Engineer: The target is ribosome-binding factor A from Bacillota: MKKVRTDRISEEIKRELAQIVPGRIKDPRVTGLVSITAVEVTNDLSYAKVYVTRYGNQTQEEKDSLLKGLEKASGFIRGELGKNIKIRHVPQLLFTLDTSLEYGAKIDSLINKVKEPKDESNNGHSEDN

The starting minibinder is: SESERYLREMKEIGERIERAIAEAARRGNERKLRKLLSLFKNLGLFYYQFKEYGIDIEYQLRAMREILDEIIAEQ

Backbone model:
């Protein structure tokens, strides 16, 4: 089925991007600890949506700069993909920031476990940070 | 082998992060705790990708050590 085939191709692209993107892109806007979290490919292989994250707190300007650097490097990245993946057409790459690692529910959950309020009083102060 | 070295280094970094998390939690340092938990999630992602894909993670390990050293040095 097409979904099984595109899932397999998405995984192959994700594997290759995880090799290429952290540390092999020369653009100074693509620095720091950058990670690939997901890849979604269209059925006709025209586009691949690539979800990326970078460690740390970043302003919107820094996030936009990262995306611009990745988009500028898109030709290099696609060239590398073409060398390593057996597909006729390398999809066009659409980079998107994955902010779930930046402020994830798992981090909040871990912090809340430390502060679990079973017998603690509610002092009326807000904990919504 | 380099693969075995990477596994040892990731384990060492993970243990350092866990100790730093415990210290930050004991001191109520929420800012440092957030940074450490986020770093730990990134280590997990790279561990998974290394195990599944066999990719070269030298750059990531070096960057993670530098970041961890900076976090530990914070007040």
């Amino acid at each position: 089925m097409k979904k099984v085939r595109t899932d397999r191709i998405s995984e192959e692209i994700k594997r290759e991007l995880a090799q290429i993107v952290p540390g092999r892109i020369k653009d100074p806007r693509v620095t720091g600890l950058v990670s690939i979290t997901a890849v979604e490919v269209t059925n006709d292989l025209s586009y691949a949506k690539v979800y990326v994250t970078r460690y740390g707190n970043q302003t919107q300007e820094e996030k936009d700069s990262l995306l611009k650097g990745l988009e500028k490097a898109s030709g290099f990245i696609r060239g590398e993909l073409g060398k390593n993946i057996k597909i006729r057409h390398v999809p066009q790459l659409l980079f998107t920031l994955d902010t779930s690692l930046e402020y994830g529910a798992k981090i909040d959950s871990l912090i809340n476990k430390v502060k679990e309020p079973k017998d603690e009083s509610n002092n009326g102060h807000s904990e919504d940070n | 082998s380099e693969s075995e070295r990477y596994l040892r280094e990731m384990k060492e970094i993970g243990e350092r992060i866990e100790r730093a998390i415990a210290e930050a939690a004991r001191r109520g340092n929420e800012r440092k705790l957030r940074k450490l938990l986020s770093l730990f999630k990134n280590l997990g992602l790279f561990y998974y990708q290394f195990k599944e894909y066999g990719i070269d993670i030298e750059y990531q390990l070096r960057a993670m050590r530098e970041i961890l050293d900076e976090i530990i040095a914070e007040q």

Analyst: Every structure and binding effect discussed here is computed, not measured.

Engineer: What happens with binder replacements Leu45 to Tyr, Tyr59 to His and Ile71 to Glu?

Analyst: Predicted affinity decreases, so the starting design remains the reference, the best so far, on which each mutant is built. Binder Tyr59 originally lies against target Pro22 and Gly23 and hydrogen-bonds to the Gly32 backbone. The mutant cannot be placed reliably, so its contacts are unknown.

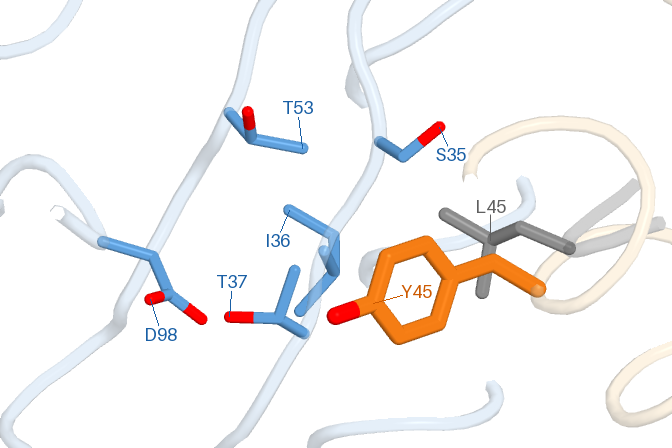
Leu45 to Tyr near target Ser35, Ile36 and Thr37, with the old side chain gray, the new orange and target residues blue. Here and below, any dashes link polar atoms that lie close in one sampled model; the text goes by what most predictions agree on, which may be fewer bonds.

Engineer: What about Arg34 to Trp, Leu37 to Trp and Asp56 to Thr?

Analyst: The predicted effect is negative. Binder Leu37 rests against target Ile107 and Leu110, where tryptophan may be too bulky, but there is no dependable mutant structure to confirm that.

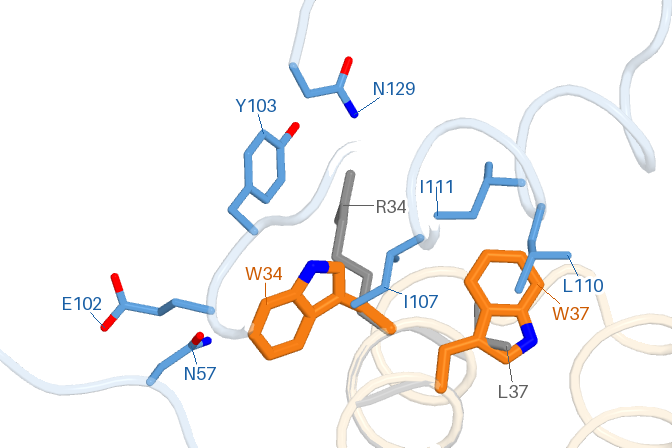
Arg34 to Trp and Leu37 to Trp, overlaid on the earlier pose, near target Tyr103, Ile107, Leu110 and Ile111.

Engineer: And Asp56 to Ser with Gln60 to Tyr?

Analyst: Predicted affinity decreases. In the reference, Asp56 makes a backbone hydrogen bond to target Gln19, and binder Gln60 meets target Pro22 and Leu33. The mutant's placement is too uncertain to explain the loss.

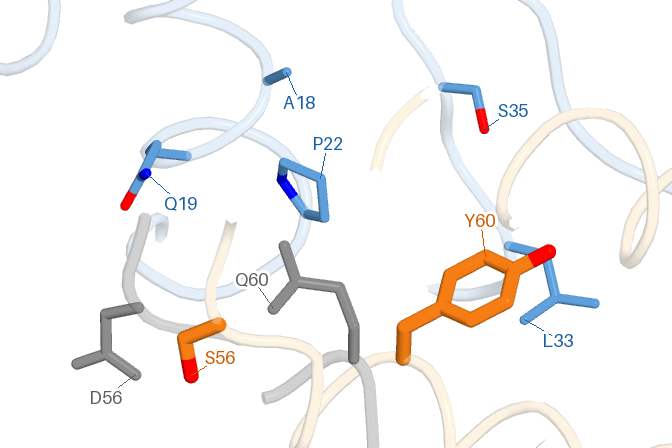
Gln60 to Tyr and Asp56 to Ser near target Gln19, Pro22 and Leu33.

Engineer: Leu45 to Ile with Tyr59 to Gln?

Analyst: This mutant has a negative predicted effect. Removing the binder's ring from target Pro22 and Gly23 may cost packing, though no trustworthy pose emerges.

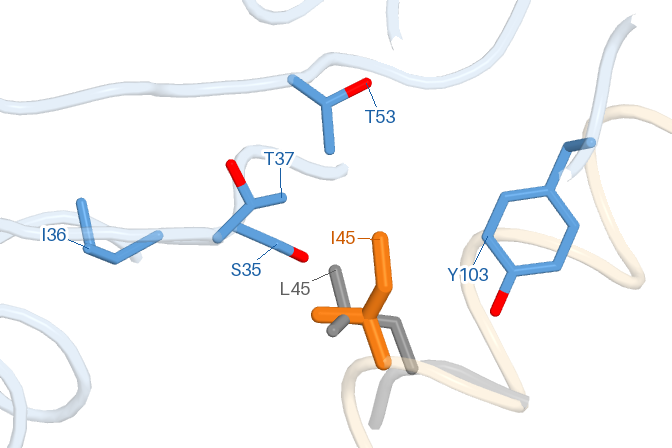
Leu45 to Ile near target Ser35, Ile36 and Thr37.

Engineer: How about Arg34 to Glu with Asn42 to His?

Analyst: Predicted affinity increases greatly, making this the reference. Binder Asn42 contacts target Leu33 and hydrogen-bonds to Ser35, whereas histidine lies against target Tyr55 and Leu101. The binder shifts, its Lys35 and Ser38 reaching target Tyr103, and that serine also bonds to the target's Leu101 backbone. Binder Glu34 makes only glancing contact, suggesting histidine drives the gain, but neither replacement is isolated.

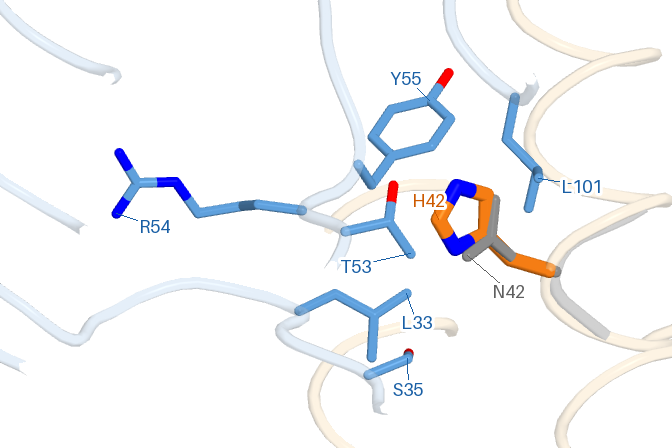
Asn42 to His near target Leu33, Ser35, Tyr55 and Leu101, with the old binder overlaid on the new pose.

Engineer: Ser38 to Glu with Tyr59 to Glu?

Analyst: The predicted effect is negative. Binder position 38 trades target Leu101 and Tyr103 for Tyr55 and Gly56, while position 59 loses its ring packing and hydrogen bond. The shifted pose also puts binder Glu52 near target Glu11, where like charges probably repel.

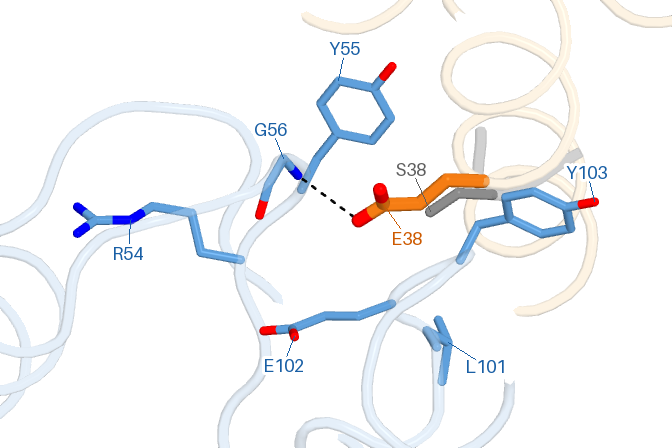
Ser38 to Glu near target Tyr55, Gly56, Leu101 and Tyr103.

Engineer: What do Lys35 to Arg and Tyr53 to Leu do?

Analyst: They decrease predicted affinity. Arginine keeps the backbone hydrogen bond to target Tyr55, but leucine cannot reproduce tyrosine's hydrogen bond to target Glu11. That loss, with less packing around target Leu33, may outweigh contacts gained elsewhere.

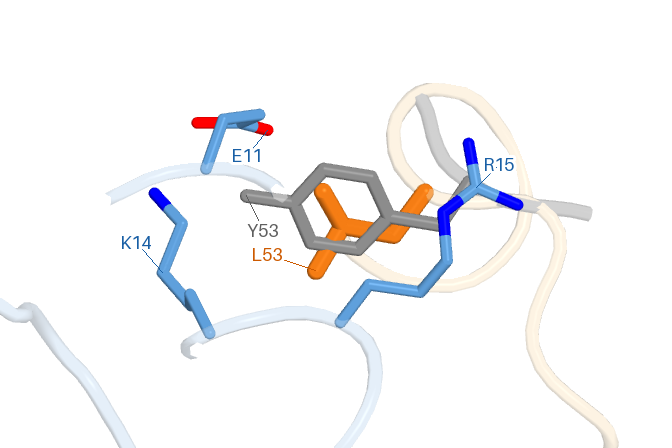
Tyr53 to Leu near target Glu11, Lys14 and Arg15, with the old binder overlaid on the new pose.

Engineer: Glu34 to Arg, Phe46 to His and Ala63 to Gly?

Analyst: Predicted affinity is essentially unchanged, and the reference stays. Arginine gains a salt bridge to target Asp108 and packing against Tyr103, Ile107 and Ile111. Histidine hydrogen-bonds to target Ser35, but both it and glycine give up contact with target Leu33. Gains and losses may cancel.

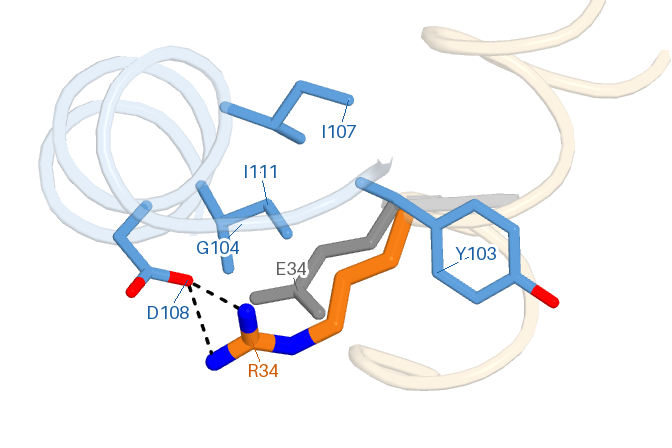
Glu34 to Arg near target Tyr103, Ile107, Asp108 and Ile111, with the old binder overlaid on the new pose.

Engineer: And Gln49 to Met alone?

Analyst: Its predicted effect is negative. Glutamine's amide hydrogen-bonds to the target's Ile36 backbone, whereas methionine leans on target Lys14, and packing against target Leu33 and Ser35 thins. The site appears to favor a polar partner.

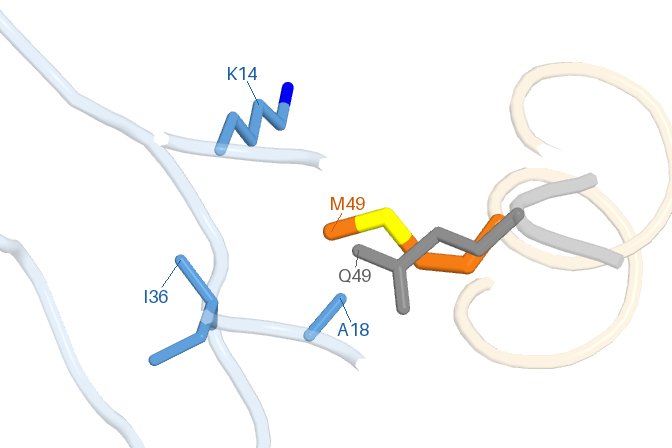
Gln49 to Met near target Lys14, Ala18 and Ile36.

Engineer: Ser38 to Ile?

Analyst: Predicted affinity increases, and this mutant becomes the reference. Serine's hydrogen bond to target Leu101 gives way, in a shifted pose, to packing against target Tyr55, Glu102 and Ala105. A branched hydrophobic side chain seems to fill this space better.

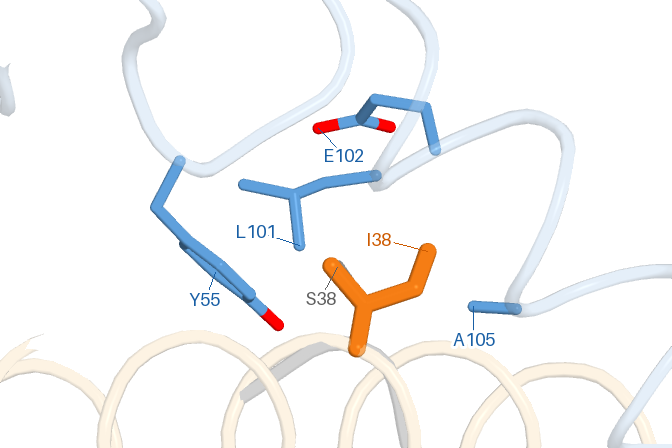
Ser38 to Ile near target Tyr55, Leu101, Glu102 and Ala105, with the old binder overlaid on the new pose.

Engineer: What about Leu39 to Phe, Ile67 to Leu and Ile71 to Ser?

Analyst: The predicted effect is strongly negative. Phenylalanine adds contact with target Leu33, but binder positions 67 and 71 lose touch with target Tyr55, and binder Glu52 again approaches target Glu11. Disturbed packing and repulsion could both contribute.

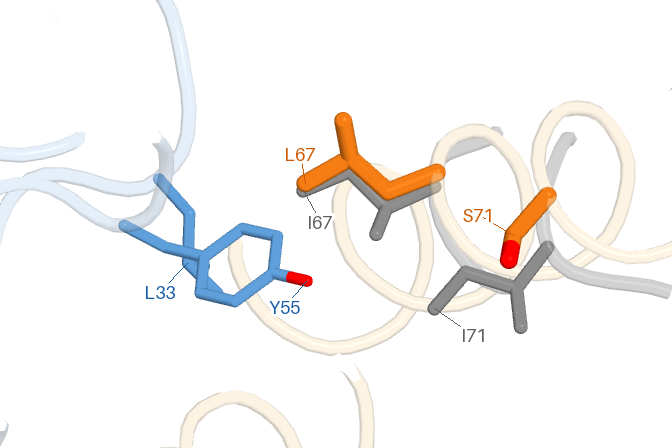
Ile67 to Leu and Ile71 to Ser near target Leu33 and Tyr55.

Engineer: Glu34 to Arg with Glu52 to Arg?

Analyst: The predicted effect is positive, and both enter the reference. Neither glutamate engages the target much. Now binder Arg34 forms a salt bridge with target Asp108 and lies along Ile107 and Ile111, while binder Arg52 pairs with target Glu11. Complementary charges plausibly help, though each replacement's share is unknown.

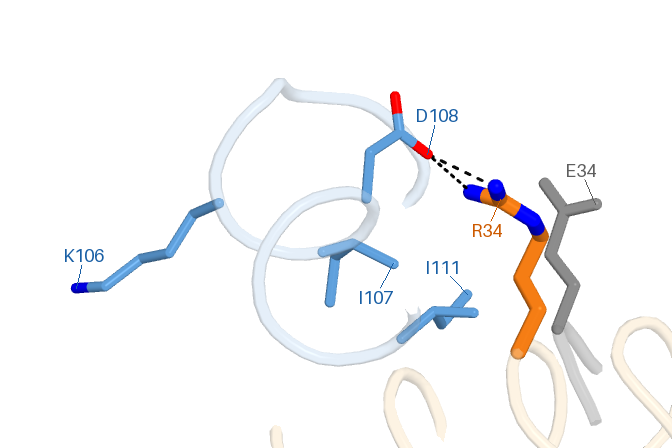
Glu34 to Arg near target Ile107, Asp108 and Ile111.

Engineer: How does Asp56 to Phe fare?

Analyst: Predicted affinity decreases. The binder loop loses its backbone hydrogen bond to target Gln19, and phenylalanine finds no lasting partner. Nearby contacts with target Ala18 and Gly23 also vanish, suggesting aspartate helps shape the loop.

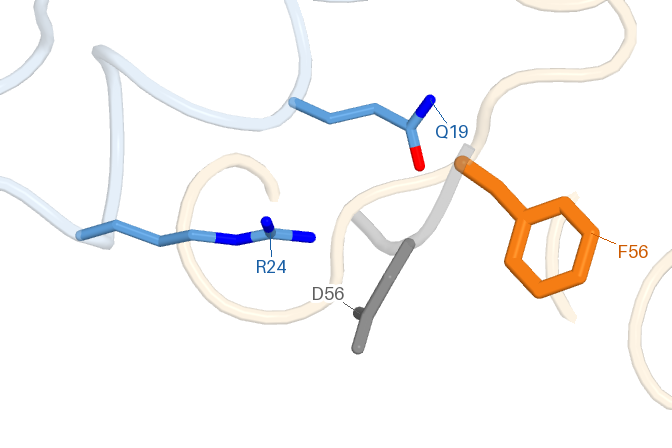
Asp56 to Phe near target Gln19 and Arg24.

Engineer: Gly14 to Ala, Phe50 to Val and Ala63 to Met?

Analyst: Together they increase predicted affinity and join the reference. Where binder Ala63 only grazes target Leu33, the longer methionine covers both Gly32 and Leu33, and binder Met64 joins in. Binder positions 14 and 50 have no persistent target contact, so any contribution from them is probably indirect.

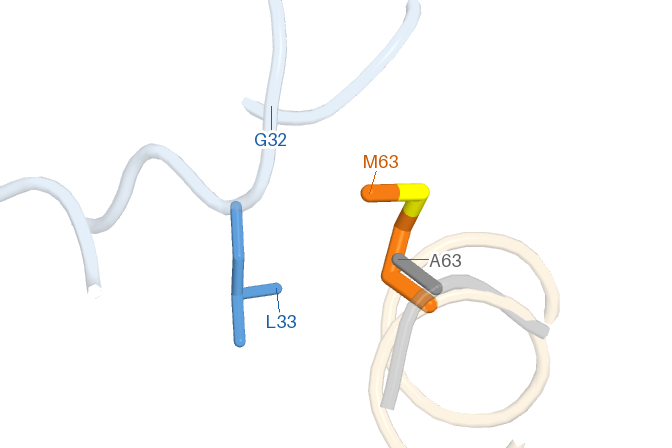
Ala63 to Met near target Gly32 and Leu33.

Engineer: And Arg34 to Tyr?

Analyst: Predicted affinity decreases sharply. Tyrosine hydrogen-bonds to the target's Gly104 backbone and meets Ile107, but forfeits the salt bridge to target Asp108 and contact with Ile111. This single replacement suggests that arginine's charge and reach matter in this pose.

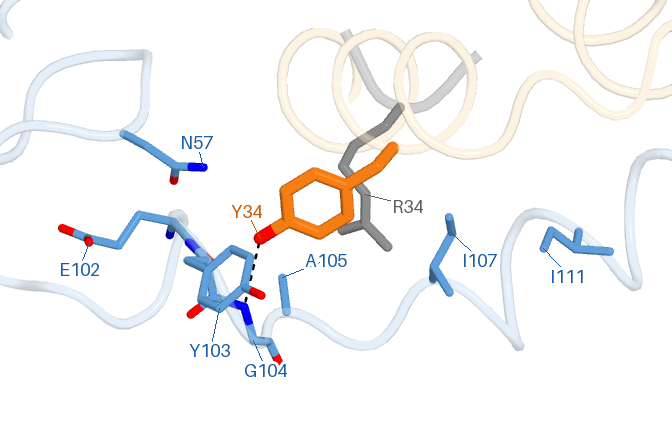
Arg34 to Tyr near target Gly104, Ile107 and Ile111.

Engineer: Leu37 to Thr with Leu45 to Val?

Analyst: There is a large negative predicted effect. Binder Leu37 spans target Ile107, Leu110 and Ile111, while the smaller, more polar threonine keeps only Leu110. Binder Arg34 also loses its salt bridge, and position 45 stays in light contact. A loosened hold on this target helix is the likely cause.

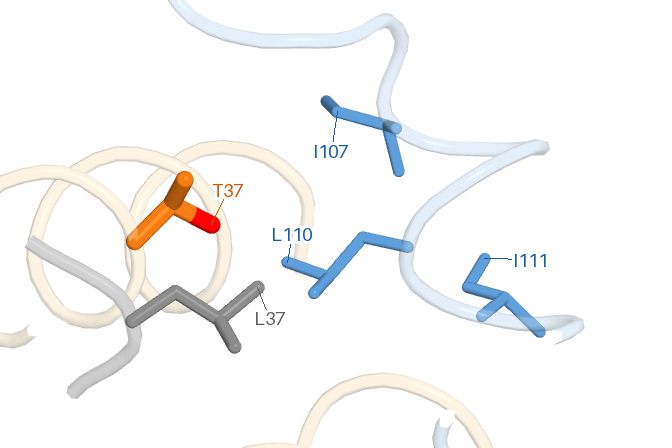
Leu37 to Thr near target Ile107, Leu110 and Ile111.

Engineer: What about Leu45 to Phe?

Analyst: Predicted affinity decreases greatly. Leucine only brushes target Ser35, Ile36 and Thr37, while phenylalanine presses against these and Leu101. The contacts do not explain the loss, although the ring may crowd the site.

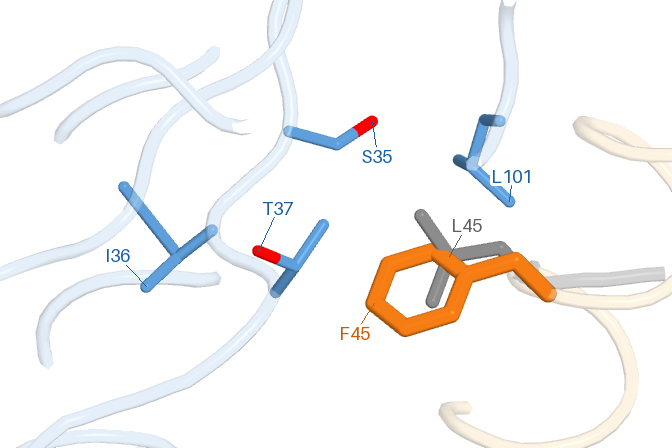
Leu45 to Phe near target Ser35, Ile36, Thr37 and Leu101.

Engineer: Leu37 to Ile with Ile38 to Gly?

Analyst: The predicted effect is negative. Binder Ile37 retains target Ile107 but misses Leu110 and Ile111, and glycine, lacking a side chain, loses target Glu102 and scarcely reaches Tyr55. Either loss of packing could be responsible.

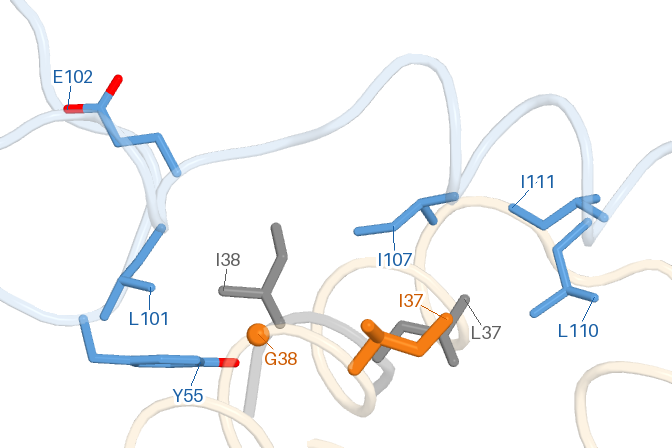
Ile38 to Gly and Leu37 to Ile near target Tyr55, Glu102, Ile107, Leu110 and Ile111.

Engineer: Which design is best overall?

Analyst: The current reference, whose predicted affinity is far above the starting design's. It carries Gly14 to Ala, Ser38 to Ile, Asn42 to His, Phe50 to Val, Glu52 to Arg and Ala63 to Met, with Arg34 restored.

Its sequence is: SESERYLREMKEIAERIERAIAEAARRGNERKLRKLLILFKHLGLFYYQVKRYGIDIEYQLRMMREILDEIIAEQ

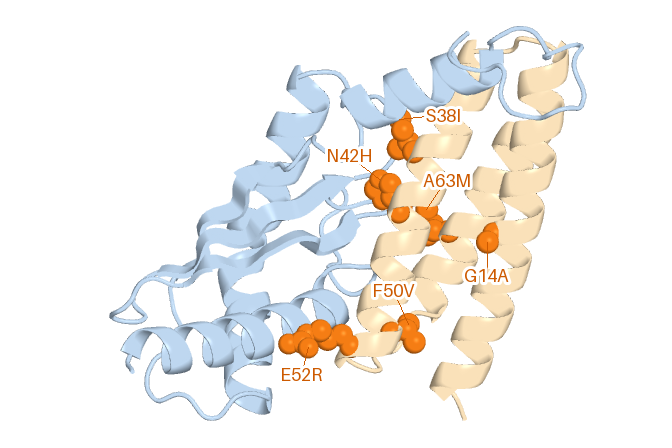
The final complex, with the target pale blue, the binder pale orange and side chains that differ from the start as orange spheres.

Engineer: What does this target want from a binder?

Analyst: The predictions favor a second binder helix with hydrophobic packing flanked by positive charges. Binder Arg34 and Arg52 pair with target Asp108 and Glu11. Between them, binder Leu37 covers target Ile107, Leu110 and Ile111, while binder Ile38 and His42 meet target Tyr55. On the third helix, binder Met63 and Ile67 supply nonpolar contact with target Leu33, and binder Tyr59 sets its ring against target Pro22 and Gly23. Hydrogen bonds from binder Gln49, Tyr53 and Asp56 to target Ile36, Glu11 and Gln19, respectively, also appear worth keeping.

The predictions disfavor aromatic side chains at binder positions 34, 45 and 56, methionine at 49, reduced packing at 37 and 38, and probably a negative charge facing target Glu11. Single replacements support the preferences at binder positions 34, 38, 45, 49 and 56, while the rest are inferred from combined changes and are less certain.